Q: The target is a MAE-28990/MAE-18760-like HEPN domain-containing protein from Rhodocyclaceae.

Target sequence: MWKEVDVADHPDIAQGVIESFVDEFFDREHTYPNMHRSAMLLTLYSFFEATLAFYCELLRKCLNIRAPMAKSGSAIAYRAWLEKSADVDFSSANQYWTEIDHFRELRNSVVHAYGDIGAKVSLETYIKQSPHISFSEIGLGYCHTMGKSFELAPSFVGHATEVIAVFFEKLTDGMRHLFPLSENDIVVALTHHYELEDQKMCAEIKALGSNPSIADVMRHIL

Starting minibinder: MEELADEYSDEFDKFRKPAEALPDVDPDSGDDDDYEAFSRLIDRALDLARELLDFFELKKRRR

The predicted pose of the binder on its target:
């Protein structure tokens, strides 16, 4: 609801609108906490999709891939392009993908059904096993005619951000074979970016070992 | 490549704006922790993107 008001475009009006929405929902002691966490869920999932789209565009340009990218799409379409057209290895990221796809299902329930998950057995099982999500008769705007609803615990946003962050770290690892780095490539990078003394450069090369990941190299540079 | 990184940094900053536009948040509510966690996620994603761009720039310079 408050998302339909673009607070960035109208700061003075947005202040008044935000205060009005907070006052309106504050009498419903559970409504504001659920609205905040649901807004964060929507934002987190939108960020996840935007970041996947960025990786598609980055790899397309940097690897000069001729296969056209979907101009608009879902995370599923972006993953298909990454796997089939860019040859990205999802194997180490898959378990995090599975959980993030549950975040998509939760987001869809928020947008379309006030948190009602319907008869989705896989999502129901996920919620039962999660310490960050619980079933709720109240949900985001309880309706007696709806099926099961959920609410997000205070720990949900911290957990979801970590899952997404680790997913992208593992996805980046799955891109390593697309950019093989030799020891000479690493020496050039260290020389160019830091202007290191020879002794420091030798120590950093030894610390990286053989066949380092992009994350390993960046961790050593800073 | 720097244009692409700048473009996506600007796009990612749009995800921060709801937290920045809200009035002072009650520090006992826990909402600040959520916005901070999300801001760290954005920073981690941008760092990964910059790592990839740096390696592509490295490969181009070797040529």
């Amino acid at each position: 609801m408050w998302k339909e008001v673009d607070v960035a475009d109208h700061p003075d009006i947005a202040q008044g609108v935000i205060e009005s929405f907070v006052d309106e929902f504050f009498d419903r002691e559970h409504t504001y906490p659920n609205m905040h966490r649901s807004a964060m869920l929507l934002t987190l999932y939108s960020f996840f999709e935007a970041t996947l789209a960025f990786y598609c565009e980055l790899l397309r340009k940097c690897l000069n891939i001729r296969a056209p990218m979907a101009k608009s799409g879902s995370a599923i379409a972006y993953r298909a392009w990454l796997e089939k057209s860019a040859d990205v290895d999802f194997s180490s990221a898959n378990q995090y993908w599975t959980e993030i796809d549950h975040f998509r299902e939760l987001r869809n329930s928020v947008v379309h059904a006030y948190g009602d998950i319907g008869a989705k057995v896989s999502l129901e099982t996920y919620i039962k096993q999660s310490p960050h999500i619980s079933f709720s008769e109240i949900g985001l705007g309880y309706c007696h005619t709806m099926g099961k609803s959920f609410e997000l615990a205070p720990s949900f946003v911290g957990h979801a951000t970590e899952v997404i962050a680790v997913f992208f770290e593992k996805l980046t690892d799955g891109m390593r074979h697309l950019f093989p780095l030799s020891e000479n490539d690493i020496v050039v990078a260290l020389t160019h970016h830091y202007e290191l003394e020879d002794q420091k450069m030798c120590a950093e090369i030894k610390a990286l070992g053989s066949n380092p990941s992009i994350a390993d190299v960046m961790r050593h540079i800073l | 490549m720097e244009e692409l990184a700048d473009e996506y940094s600007d796009e990612f900053d749009k995800f921060r704006k709801p937290a920045e536009a809200l009035p002072d948040v009650d520090p006992d509510s826990g909402d600040d922790d959520d916005y901070e966690a999300f801001s760290r996620l954005i920073d981690r994603a941008l760092d990964l993107a910059r790592e990839l761009l740096d390696f592509f720039e490295l490969k181009k310079r070797r040529r």

All structures and binding changes here are computed predictions, not measurements.

Is the binder variant D31V, F38I, I42A, A45G predicted to bind better than, worse than or the same as the starting design, our reference?

A: Far worse. In the reference, the binder's F38, I42 and A45, on its second helix, all lean on target F47, and loop residue D31 hydrogen-bonds to target H36. The variant has no reliable pose. Shrinking three hydrophobic contacts together probably hollows out the interface, though no single substitution can be blamed.

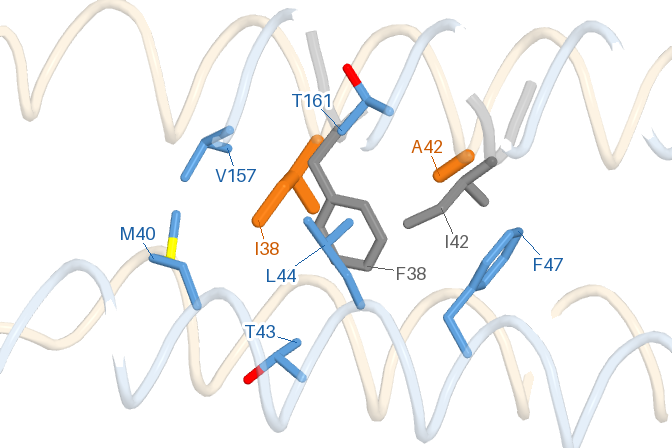
F38I and I42A near target M40, T43, L44 and F47, with old side chains gray, new ones orange and target residues blue. The close-ups each come from a single predicted structure, whose polar contacts are dashed; the description keeps to bonds found in a majority of the models.

Q: Is F15M, F38Y, R44M, A45V predicted to bind worse than the reference?

A: No, it is about equivalent. Y38 keeps the ring's contacts with target M40, T43, L44 and F47, and V45 additionally reaches target T51 and F168. Meanwhile M44 gives up salt bridges to target E162 and E169, and M15, on the first helix, loses target S46. These changes may cancel.

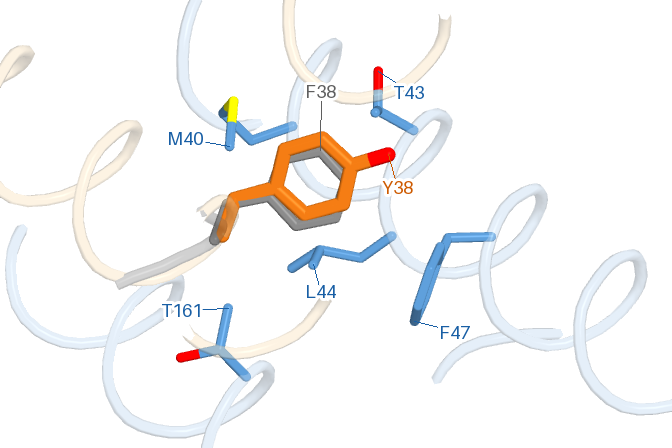
F38Y beside target M40, T43, L44 and F47.

Q: Would F55R be a gain or a loss for predicted binding?

A: A gain, and it becomes the reference. Late in the second helix, F55 lay against target L181, I214 and V217; arginine lies along target R176, F179 and L181. This half-exposed site may suit a flexible chain with a polar tip, although the contacts don't explain why the like charge of target R176 is tolerated.

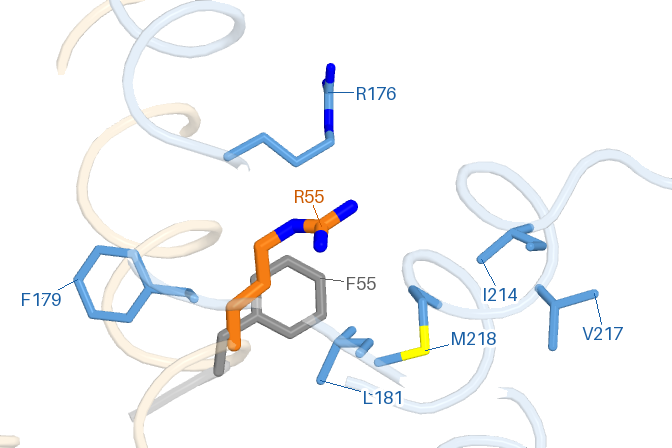
F55R among target R176, F179, L181, I214 and V217.

Q: How does L4R, Y35R, R62Y, R63G compare with the reference in predicted binding?

A: About the same. Near the binder's C-terminus, R62 only grazed target D185, whereas Y62 rests on target V188, A189 and H192. But R35 loses the tyrosine's contacts with target H36 and M40, possibly offsetting that. Positions 4 and 63 contribute little contact either way.

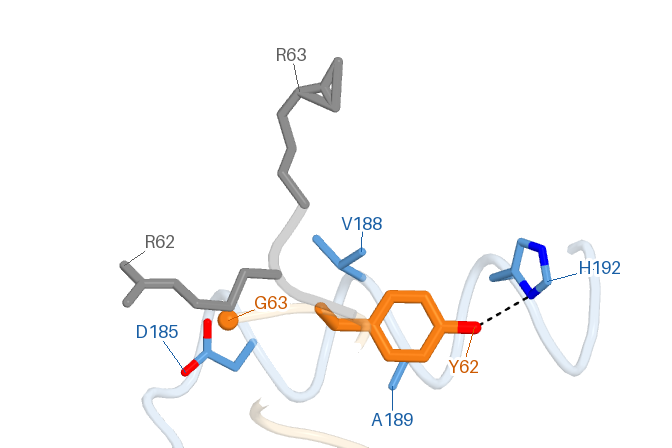
R62Y and R63G near target D185, V188, A189 and H192.

Q: Is L41I, A49L, D54F, R61V expected to weaken binding?

A: Yes, greatly. All four lie on the second helix. I41 retains leucine's partners, target F47, T161, I164 and A165; L49 still meets target F54; and the binder's new F54 gains target A189 and I214. V61 loses only glancing contacts. This hardly explains the drop, though binder F38 does slip off target F47, perhaps disturbed by the branched isoleucine nearby.

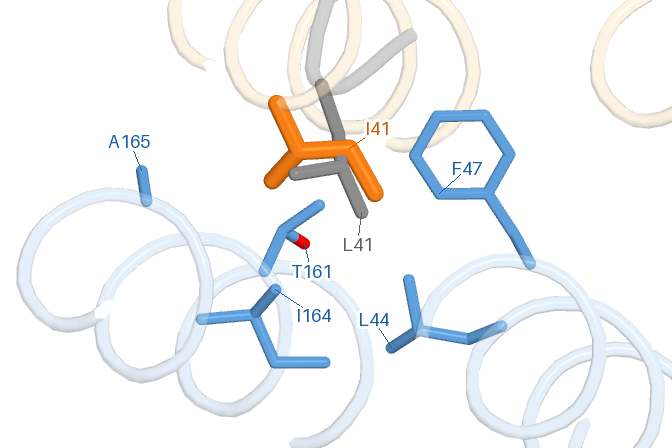
L41I beside target F47, T161, I164 and A165.

Q: Would S29H, L58I, K59I, R62S be a predicted gain or loss?

A: A gain, and all four carry forward. I59 trades lysine's polar bonds for packing on target F179, P180 and L181, while binder R63 takes over the bonds to target D185 and the P180 backbone. I58 adds contact with target D185, S62 hydrogen-bonds to it, and H29 in the loop bonds to target E29. Covering the hydrophobic patch while keeping its polar neighbors paired plausibly helps.

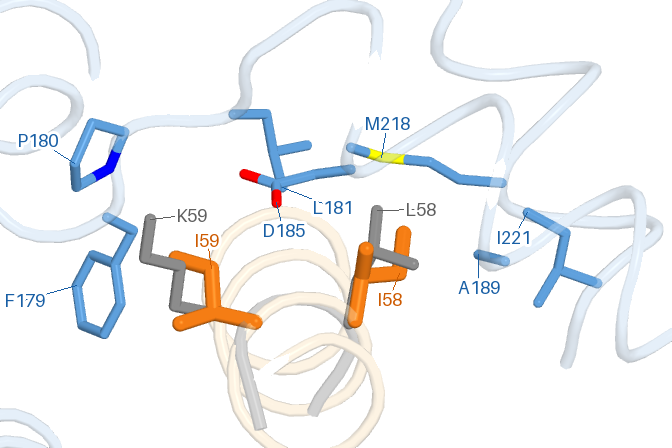
L58I and K59I near target F179, P180, L181, D185 and A189.

Q: Is D26F better, worse or the same for predicted binding?

A: About the same. The loop aspartate only brushed target R28, while phenylalanine settles on target M35 and H36. However, the binder's hydrogen bonds from H29 to target E29 and from D34 to target H36 disappear, as does one R44 salt bridge, perhaps cancelling the benefit.

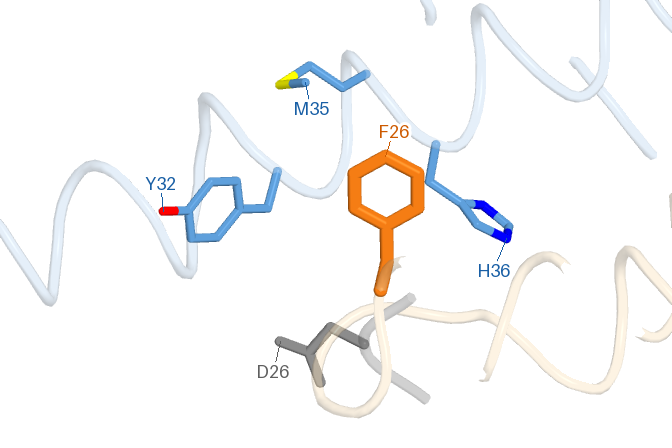
D26F by target Y32, M35 and H36, with the old binder laid onto the new pose.

Q: Is E7T, F15H, A37G, E51D predicted to be worse than the reference?

A: No, roughly equivalent. H15 abandons the ring's contacts with target S46, F47 and A50, and the shorter D51 loses a salt bridge to target R176. G37 loosens from target T161, and position 7 was scarcely engaged. These contacts seem dispensable here.

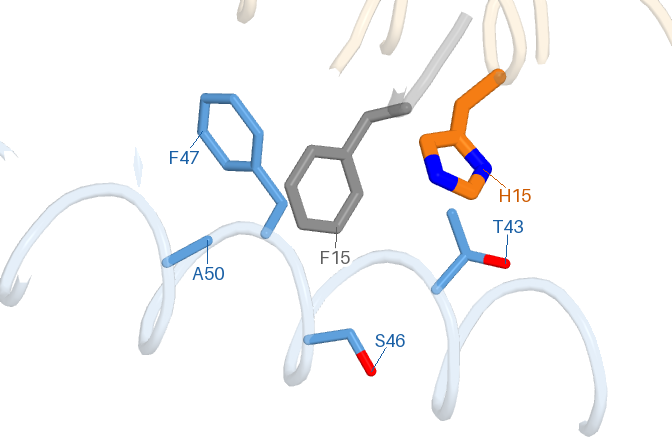
F15H near target S46, F47 and A50.

Q: Would Y8T, F12I, A45V, A49L be a gain or a loss in the model?

A: Neither. On the first helix, T8 lets go of target F54, but I12 picks it up while keeping target F47. On the second, V45 adds target F168 and L49 meets target Y55. Larger side chains on one helix may compensate for smaller ones on the other.

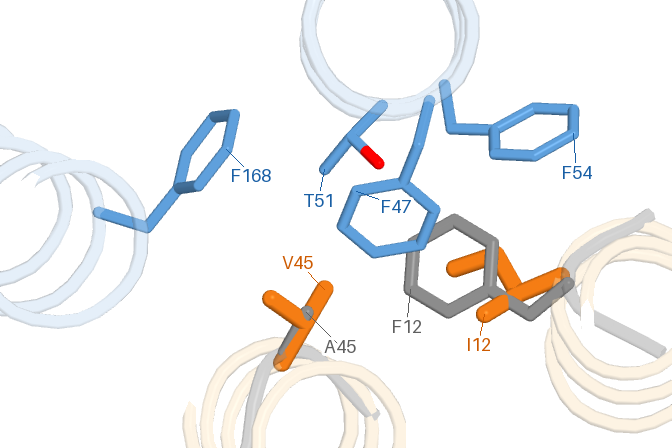
F12I and A45V among target F47, T51, F54 and F168.

Q: Where does E7L, A37E, R44K, R55K stand against the reference in predicted binding?

A: About level. K44 keeps the salt bridge to target E169, though not E162. K55 still lies on target F179 and L181, without arginine's backbone hydrogen bond. L7 and E37 make little contact. Lysine's similar charge and long stem apparently suffice.

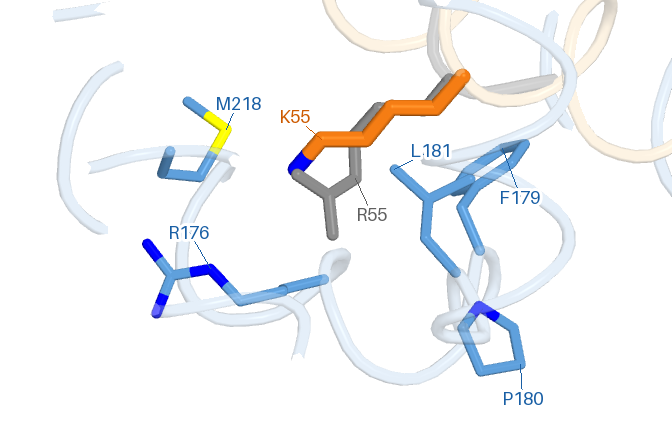
R55K beside target R176, F179 and L181.

Q: Is P18H, V25E, D26F, A49L predicted to bind worse?

A: No, better, and it becomes the reference. H18, on the first helix, gains a hydrogen bond to target T43. E25 leaves target H36, while F26 covers target Y32, M35 and H36. L49 fills space against target F54, Y55 and L58, and binder Y8 gains hydrogen bonds to the target backbone. D26F alone was neutral and A49L appeared in unimproved variants, so the benefit may depend on the combination or on the other two substitutions.

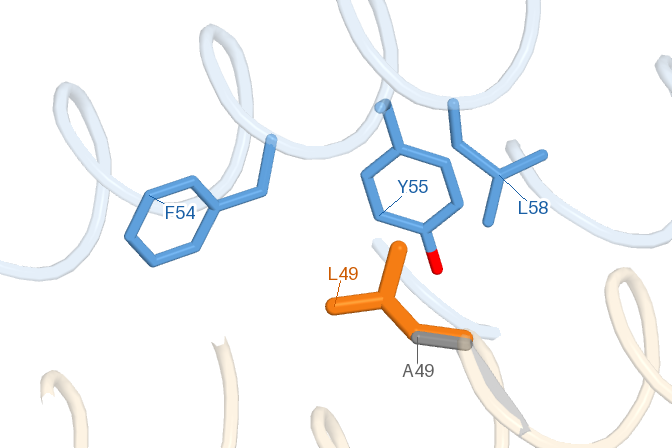
A49L against target F54, Y55 and L58.

Q: Would L4V, D34E, L49Q, I58L be a predicted gain or loss?

A: A loss. E34 gains a hydrogen bond to target H36 and a salt bridge to target R37, and V4 reaches target F54 and K61. But Q49 loses target L58, position 58 loses target L181, and binder Y8's hydrogen bonds vanish. Putting a polar amide into the hydrophobic site at 49 is a plausible cost.

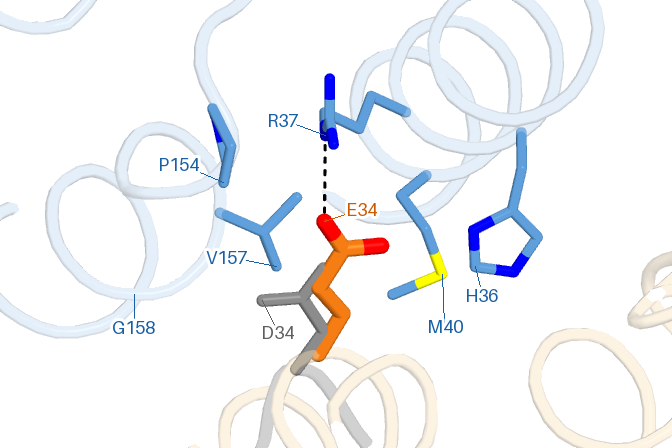
D34E near target H36, R37 and V157.

Q: Is D34M, F38L, L49M, L52Y better, worse or the same for predicted binding?

A: Worse. M34 broadens its contacts, and Y52 hydrogen-bonds to the backbone of target T172 and R176, but leaves target Y55 and L58. M49 only skims target F54 and Y55, and L38 loses target F47. Looser central packing probably outweighs the additions.

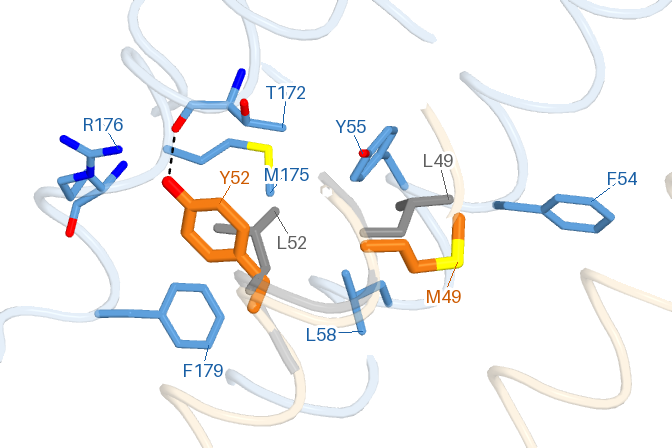
L52Y and L49M among target F54, Y55, L58, T172 and R176.

Q: Is E7P, L22A, H29Y, A37Y expected to bind worse than the reference?

A: No, about equally. Y29 rests on target P33 as histidine did, and Y37 adds target G158. A22 loses target A39 and M40. P7 removes a like charge near target E57, but neighboring binder Y8 loses its hydrogen bonds, perhaps because proline distorts the helix.

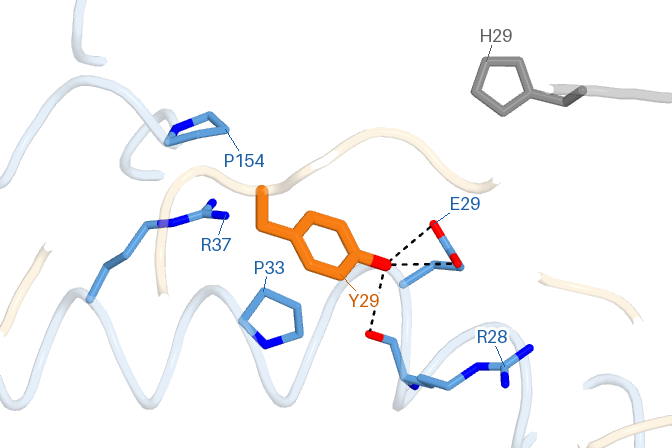
H29Y near target E29 and P33, with the old binder laid onto the new pose.

Q: Would L22F, P23H, A37N, L41Y be a gain or a loss for modelled binding?

A: A loss. F22 adds target H36, while H23 loosens from it and N37 from target T161. Y41 keeps leucine's partners and adds target F168, yet binder H18 detaches from target T43. The bulkier rings may shift the helices, though the cause isn't isolated.

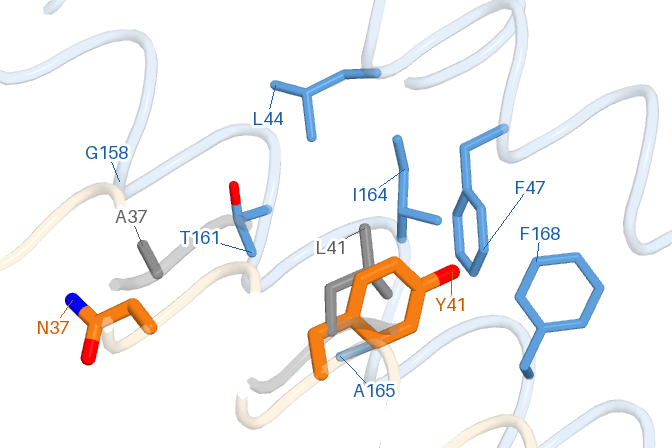
L41Y and A37N near target F47, T161, I164, A165 and F168.

Q: Which design is best overall?

A: The one combining P18H, V25E, D26F, S29H, A49L, F55R, L58I, K59I and R62S, predicted to bind far better than the start.

Final sequence: MEELADEYSDEFDKFRKHAEALPDEFPDHGDDDDYEAFSRLIDRALDLLRELLDRFEIIKRSR

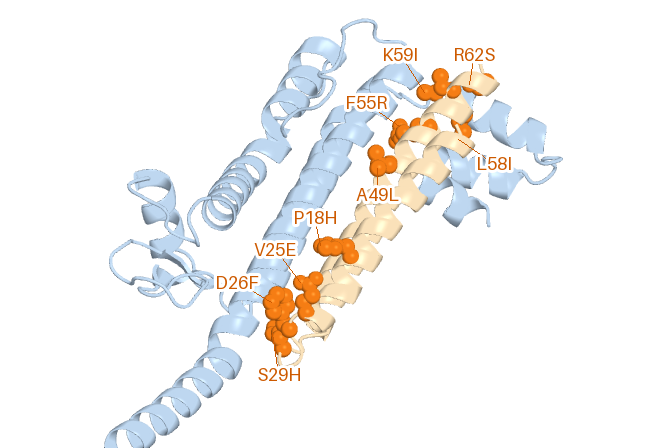
The final complex, target pale blue and binder pale orange, with side chains that differ from the start as orange spheres.

Q: What does this target want from a binder?

A: The predictions favor a hydrophobic face around target F47, F54, Y55 and L58. On the binder, that means an aromatic ring at 38, leucine at 41, 49 and 52, and nonpolar residues at 12, 42 and 45.

Near target F179 to D185, they favor arginine or lysine over phenylalanine at 55, the only gain traced to one substitution. Isoleucines at 58 and 59 accompany another gain, with S62 and R63 pairing with target D185. At the opposite end, the best design places H18 on target T43 and F26 on target Y32, M35 and H36. Binder positions 7, 15 and 44 appear tolerant.

The predictions discourage stripping side chains from around target F47, replacing the binder's ring at 38 with an aliphatic residue, changing its L41, or making 49 polar. Each warning comes from combined substitutions, so it remains an inference.